The target was the C-deglycosylation enzyme beta subunit from Eubacteriales.

Target sequence: MDVPFKTIIRKSIGMGQNDPDFDKIADFQGPRTRFNPLILADYGRNIYNRGQRIGYCLDIRICGYRGLPINQIRALTFEVDGVAIPEESLSIWYENRQHPFADVGTDKIEINWFWKYGDYLRIFIEVPGGIEQGIHDVKFGLALRDHYSSTAYCAKPVTIV

Starting binder: GKYENYTAEEAREAIARLAAENHEYREKAEAKGVPPGEIKAVEGEYVFEIKMLLDRLDEVEAA

Predicted structure:
Amino acid sequence: MDVPFKTIIRKSIGMGQNDPDFDKIADFQGPRTRFNPLILADYGRNIYNRGQRIGYCLDIRICGYRGLPINQIRALTFEVDGVAIPEESLSIWYENRQHPFADVGTDKIEINWFWKYGDYLRIFIEVPGGIEQGIHDVKFGLALRDHYSSTAYCAKPVTIV
Amino acid sequence: GKYENYTAEEAREAIARLAAENHEYREKAEAKGVPPGEIKAVEGEYVFEIKMLLDRLDEVEAA
Repeated sequence: MDVPFKTIIRKSIGMGQNDPDFDKIADFQGPRTRFNPLILADYGRNIYNRGQRIGYCLDIRICGYRGLPINQIRALTFEVDGVAIPEESLSIWYENRQHPFADVGTDKIEINWFWKYGDYLRIFIEVPGGIEQGIHDVKFGLALRDHYSSTAYCAKPVTIV
Repeated sequence: GKYENYTAEEAREAIARLAAENHEYREKAEAKGVPPGEIKAVEGEYVFEIKMLLDRLDEVEAA
């Protein structure tokens, strides 16, 4: 735990500009980014279409102290088993609606699509064949646009079924 | 099935507990040098149970 965790923090402070938005989550502006393992559920699941795995999902929770509109999400970054997940493979599934993450902050998402505090938001990762069942080491960073919200991150095992 | 009478709350609590147990087992087993194949087999048991609970949760929440 110690070595990967410290490595993540050093990279997140602006070292290694090749990493996705995850490294930028722990910037020096405003409230400091906090390690918070509660923003990611300990489980995930493969998603099937007509008997074939089309990807998998992970469930996340807000890193602040209140709910906020989905459009206020600034960044979602994932690294699974050491591999960065492309942003274009991410979709948000919540309350029977779904949108590619690229739609966040655009007029394609209504301003009243509200992420309630304490609710899991389902993040679908589109990848043919899904992911092997079992424990995966997941790094997750969440950044919000809300003035009072902070950036949070975690690195922990997740059992994906 | 095994979890057919679980409420949504019971299923969620069981999922969280089993996932935590699975993660703790792997960590301890690796530290003790348990063969990777044995670790993987135990992991499979947790995967199976968690999947049944998630399926039960889906049933309850769809009703």

Every structure and binding outcome below was predicted from modeled complexes, not measured.

## Step 1: Ile15 and Ile50

The binder's isoleucine 15 and isoleucine 50 both went to valine. Ile15 had rested against target Tyr43, and Ile50 against Thr159 and Val161. With these mutations, predicted affinity was far lower. Both valines kept those partners but, being one carbon shorter, probably filled the space less well.

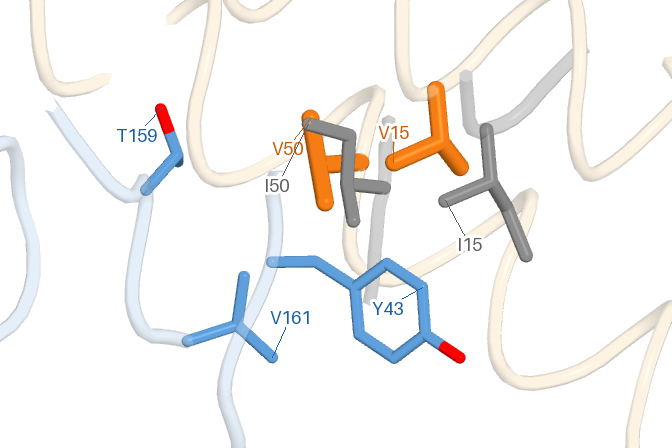
Valines 15 and 50 near target Tyr43, Thr159 and Val161, with old side chains gray, new ones orange and target residues blue. Throughout, dashed lines are the polar contacts of just the one model drawn; the discussion ignores those that don't recur across predictions.

## Step 2: Arg26, Leu54 and Asp58

Arginine 26 went to lysine, leucine 54 to glutamine and aspartate 58 to glutamate. On the target, Arg26 had touched Ile135 and paired with Asp137, Leu54 had contacted Tyr43 and Arg45, and Asp58 had paired with Arg45. The variant's predicted binding badly underperformed the parent sequence. No reliable pose emerged. Charges were conserved, so altered reach or the polar glutamine may have been responsible.

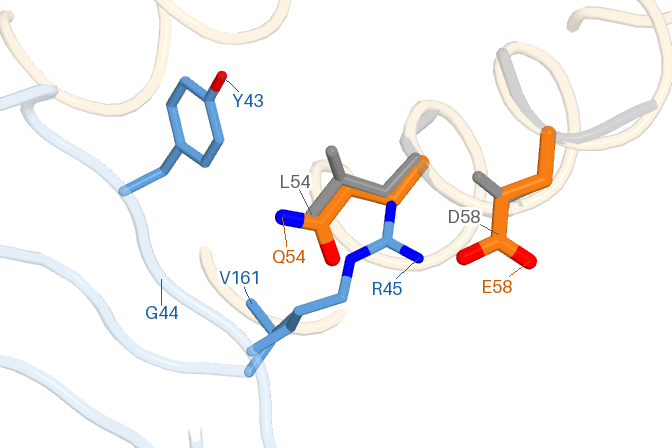
Gln54 and Glu58, overlaid on the earlier pose, near target Tyr43, Arg45 and Val161.

## Step 3: His23 and Asp58

Histidine 23 went to glutamine, and aspartate 58, the partner of target Arg45, to histidine. His23 had nestled among target Asp42, Ile135, Pro157 and Val158, hydrogen bonding to Thr159's backbone and side chain. Introducing the pair sharply decreased predicted affinity. The placement became uncertain, plausibly because a well-fitted ring and a salt-bridging charge disappeared together.

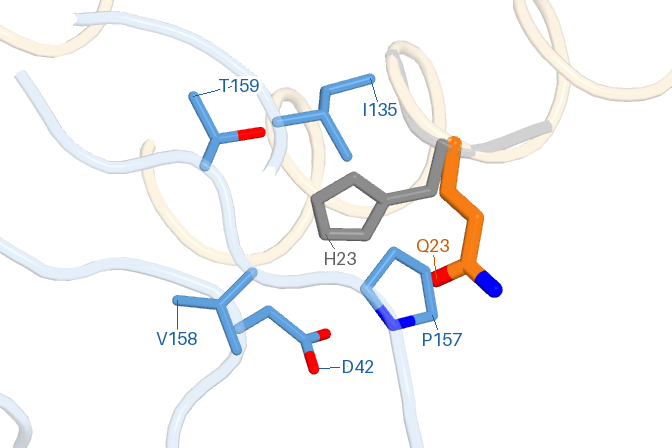
Gln23, overlaid on the earlier pose, among target Asp42, Ile135, Pro157, Val158 and Thr159.

## Step 4: Arg12 and Asp58

Arginine 12, which had no steady target contact, went to lysine, and aspartate 58, paired with target Arg45, to glutamate. These mutations made the binder stickier in the model, and this became the parent sequence. Lys12 stayed uninvolved, while Glu58 reached both target Arg45 and Arg122, and binder Asp55 also paired with Arg45. The extra salt bridges may have helped, though neither mutation was tested alone here.

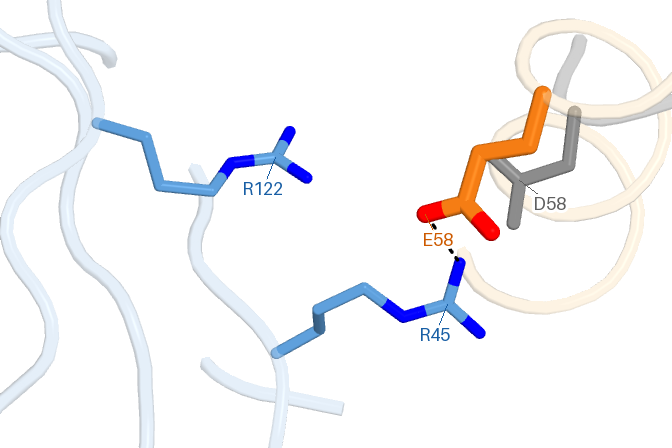
Aspartate 58 to glutamate, beside target Arg45 and Arg122.

## Step 5: Asn22 and Lys40

Asparagine 22 went to aspartate and lysine 40 to leucine. Asn22 had touched target Ile135 and hydrogen bonded to Thr159, while Lys40 had paired with target Glu132. The binder carrying both fell far below the parent sequence in predicted binding. It had no dependable pose. Leucine cannot form a salt bridge, and a charge beside Ile135 may have been costly too.

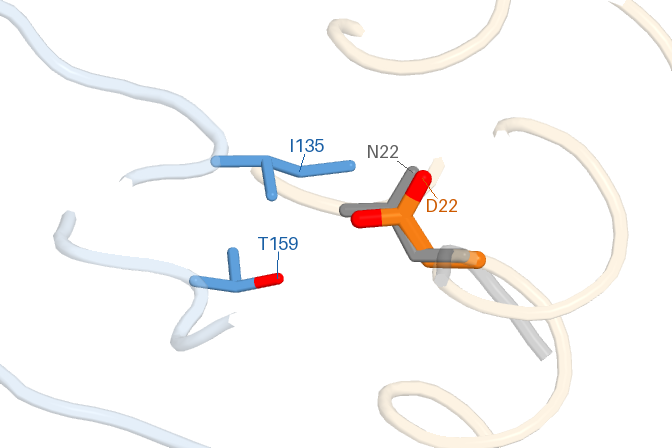
Asp22, overlaid on the earlier pose, near target Ile135 and Thr159.

## Step 6: Val47, Lys51 and Glu58

Valine 47 went to alanine, lysine 51 to aspartate and glutamate 58 to leucine. Val47 had touched target Gln133 and Val161, Lys51 had lain against Val161, and Glu58 had bridged Arg45 and Arg122. Together, the mutations greatly weakened predicted binding. The model could not settle on a complex, perhaps because Val161 lost nonpolar cover while the arginines lost an acidic partner.

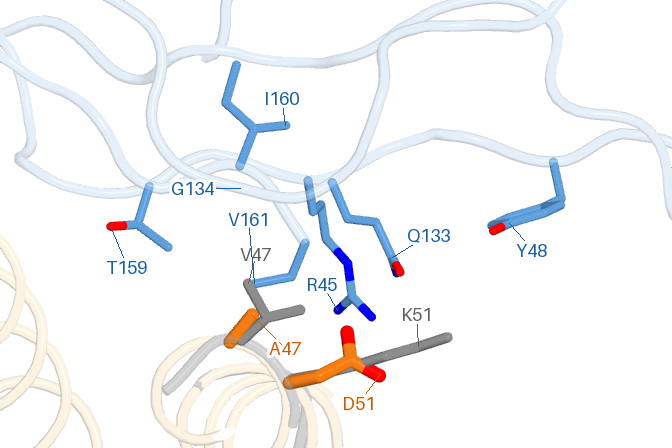
Ala47 and Asp51, overlaid on the earlier pose, near target Arg45, Gln133 and Val161.

## Step 7: Ala20, Met52 and Leu54

Alanine 20 went to serine, methionine 52 to glutamate and leucine 54 to phenylalanine. Only Leu54 had made steady contacts, with target Tyr43 and Arg45. With all three in place, predicted affinity was higher, giving a new parent sequence. Ser20 grazed target Asp42, Glu52 made no lasting contact, and binder Asp55 lost its salt bridge. Phe54 kept leucine's partners and added Val161, making the larger ring a likely, though unisolated, contributor.

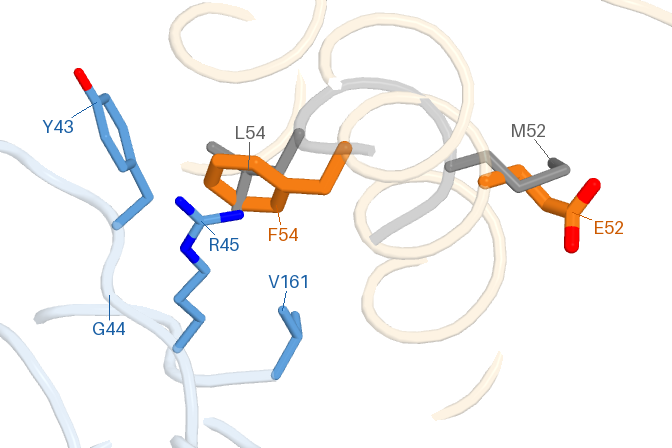
Phe54 and Glu52, shown with target Tyr43, Arg45 and Val161.

## Step 8: Glu43 and Phe54

The binder's glutamate 43 went to methionine and phenylalanine 54 back to leucine. Glu43 had lain against target Gly134 and Ile135, hydrogen bonding to the latter's backbone, and Phe54 had spanned Tyr43, Arg45 and Val161. The variant's predicted binding underperformed the parent sequence. Met43 kept only the packing with Ile135, and Leu54 lost Val161. Binder Asp55 paired with Arg45 again, apparently without making up the difference.

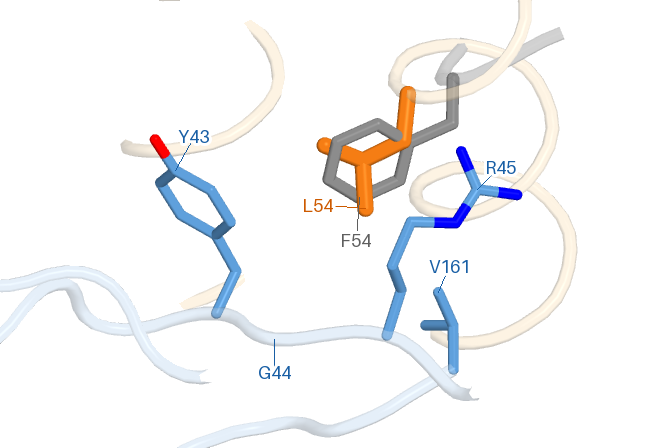
Phenylalanine 54 to leucine, beside target Tyr43, Arg45 and Val161.

## Step 9: Val47 and Ile50

Valine 47 went to lysine and isoleucine 50 to histidine. Both had touched target Val161, with Val47 also meeting Gln133 and Ile50 meeting Thr159. Introducing these mutations cut predicted affinity severely. No convincing pose remained, suggesting that this largely nonpolar patch suited bulky polar groups poorly.

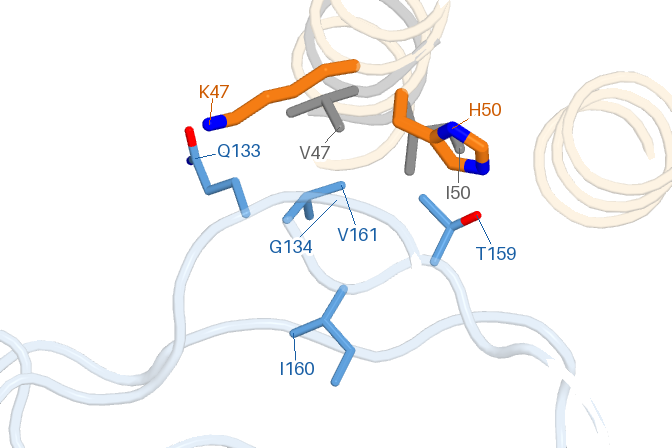
Lys47 and His50, overlaid on the earlier pose, near target Gln133, Thr159 and Val161.

## Step 10: Ile50

Isoleucine 50, seated against target Thr159 and Val161, went to asparagine. This mutation alone made the binder far less sticky in the model. The pose became unreliable. Together with the valine and histidine variants, this suggested that the position needed both isoleucine's size and its nonpolar character.

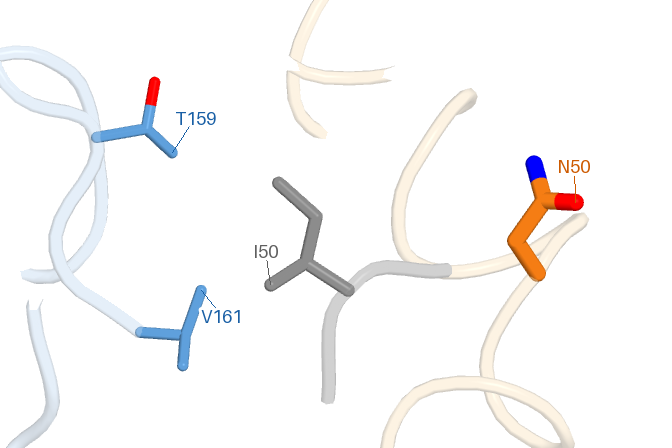
Asn50, overlaid on the earlier pose, near target Thr159 and Val161.

## Step 11: Lys51

Lysine 51, which lay against target Val161, went to leucine. The binder carrying it roughly matched the parent sequence in predicted binding, and the mutation was not kept. Leu51 still touched Val161, so lysine's hydrocarbon stretch probably mattered more than its charge.

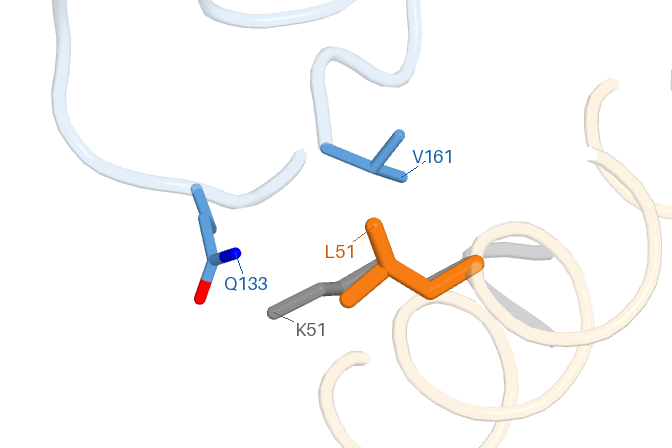
Lysine 51 to leucine, near target Gln133 and Val161.

## Step 12: Ala16, Ser20 and Arg26

Alanine 16 went to glycine, serine 20 to alanine and arginine 26 to glutamine. Ala16 had brushed target Asp42 and Tyr43, Ser20 had brushed Asp42, and Arg26 had contacted Ile135 and paired with Asp137. The combination weakened predicted binding drastically. The binder could not be placed with confidence. Glutamine lacked the charge for Asp137, and glycine may have loosened the first helix.

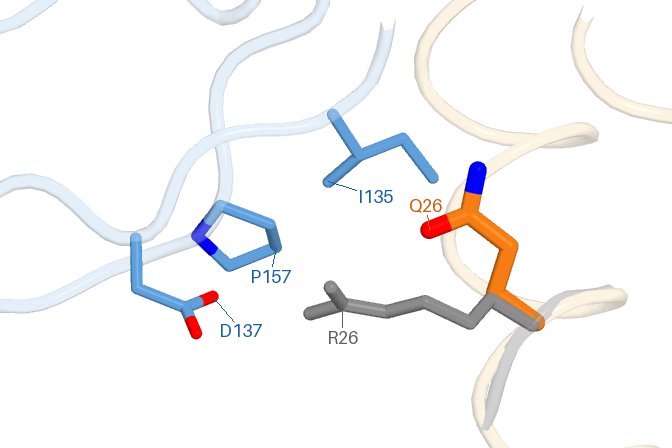
Gln26, overlaid on the earlier pose, near target Ile135, Asp137 and Pro157.

## Step 13: Ile15 and Ala19

Isoleucine 15, against target Tyr43, went to valine, and alanine 19, against target Asp42, to leucine. With both present, predicted affinity was much lower. Leu19 touched Asp42, Tyr43 and Thr159, and binder Asp55 regained Arg45. However, Val15 lost Tyr43, binder His23 lost Asp42 and its bond to Thr159's backbone, and binder Arg26 lost Asp137. The bulkier leucine may have wedged the first helix out of position.

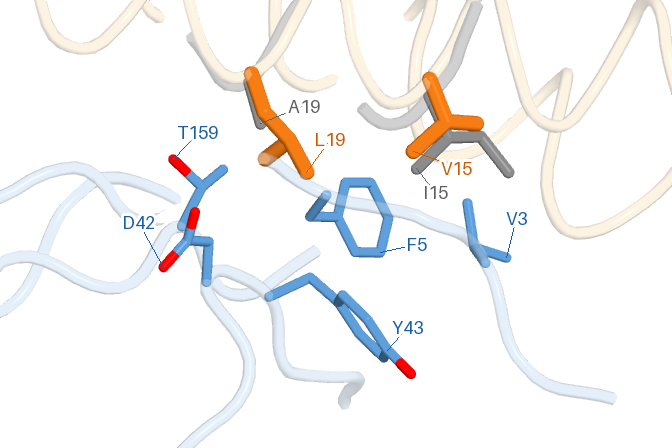
Leu19 and Val15 near target Asp42, Tyr43 and Thr159, with the old binder overlaid on the new pose.

## Step 14: Glu58

Glutamate 58, by then paired only with target Arg45, went back to aspartate. The variant's predicted binding outperformed the parent sequence, which it replaced. Asp58 made the same salt bridge, so the contacts did not explain the gain. Since glutamate had accompanied the improvement in step 4, the preferred length may have depended on neighbors such as Phe54.

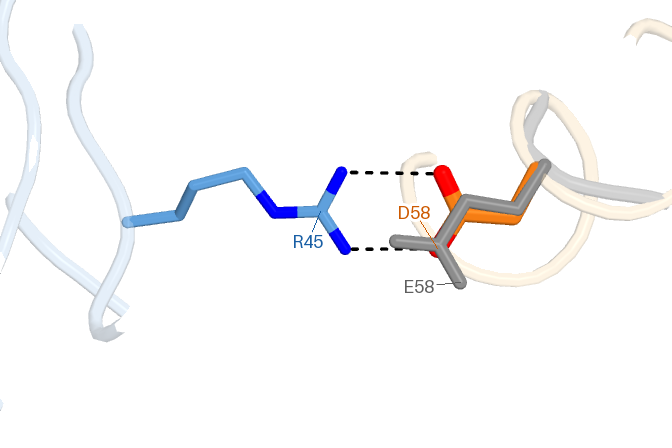
Glutamate 58 to aspartate beside target Arg45, with the old binder overlaid on the new pose.

## Step 15: Phe54 and Asp58

Phenylalanine 54, which spanned target Tyr43, Arg45 and Val161, went to tyrosine, and aspartate 58, paired with Arg45, to threonine. Introducing the two decreased predicted affinity. Tyr54 lost Tyr43, and Thr58 offered Arg45 only a neutral hydrogen bond. Either loss could have accounted for the drop.

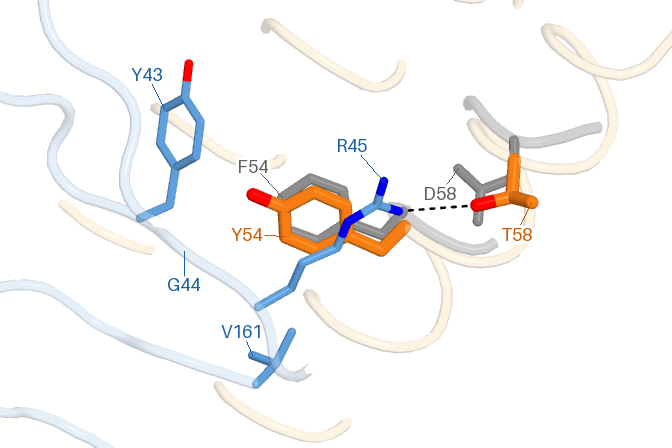
Tyr54 and Thr58, near target Tyr43, Arg45 and Val161.

## Step 16: Ala16 and Lys40

Alanine 16, now resting on target Tyr43, went to glutamine, and lysine 40, paired with target Glu132, to glutamate. These mutations left the binder much less sticky in the model. No trustworthy pose was found. Glutamine may have crowded Tyr43, while Glu40 probably repelled Glu132.

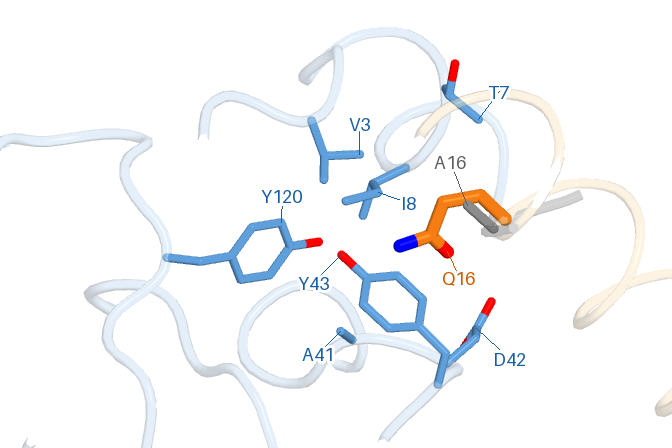
Gln16, overlaid on the earlier pose, near target Ala41, Asp42, Tyr43 and Tyr120.

## What the predictions favored

The best design came from step 14, with a confidently modeled interface and far better predicted binding than the start. It carried arginine 12 to lysine, alanine 20 to serine, methionine 52 to glutamate and leucine 54 to phenylalanine.

Final binder: GKYENYTAEEAKEAIARLASENHEYREKAEAKGVPPGEIKAVEGEYVFEIKELFDRLDEVEAA

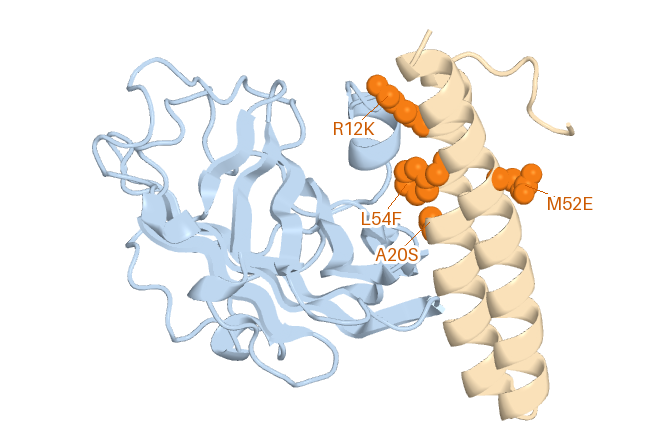
The final complex, with the target pale blue, the binder pale orange and side chains differing from the start as orange spheres.

Most mutations came in groups, so individual preferences were largely inferred. The predictions favored nonpolar cover for target Thr159, Val161 and Tyr43, from binder Val47, Ile50, Phe54 and Ile15, with lysine or leucine at 51 and small alanines at 16 and 19.

They also favored hydrogen bonds from binder Asn22 and His23 to target Thr159, and from binder Glu43 to the backbone of target Ile135. Complementary charges completed the interface: binder Arg26 with target Asp137, Lys40 with Glu132, and an acid at 58, ultimately aspartate, with Arg45.

The clearest thing to avoid was a polar replacement for binder Ile50. Variants that trimmed the nonpolar contacts, enlarged either alanine, or removed or reversed those three charges also fared worse in the predictions.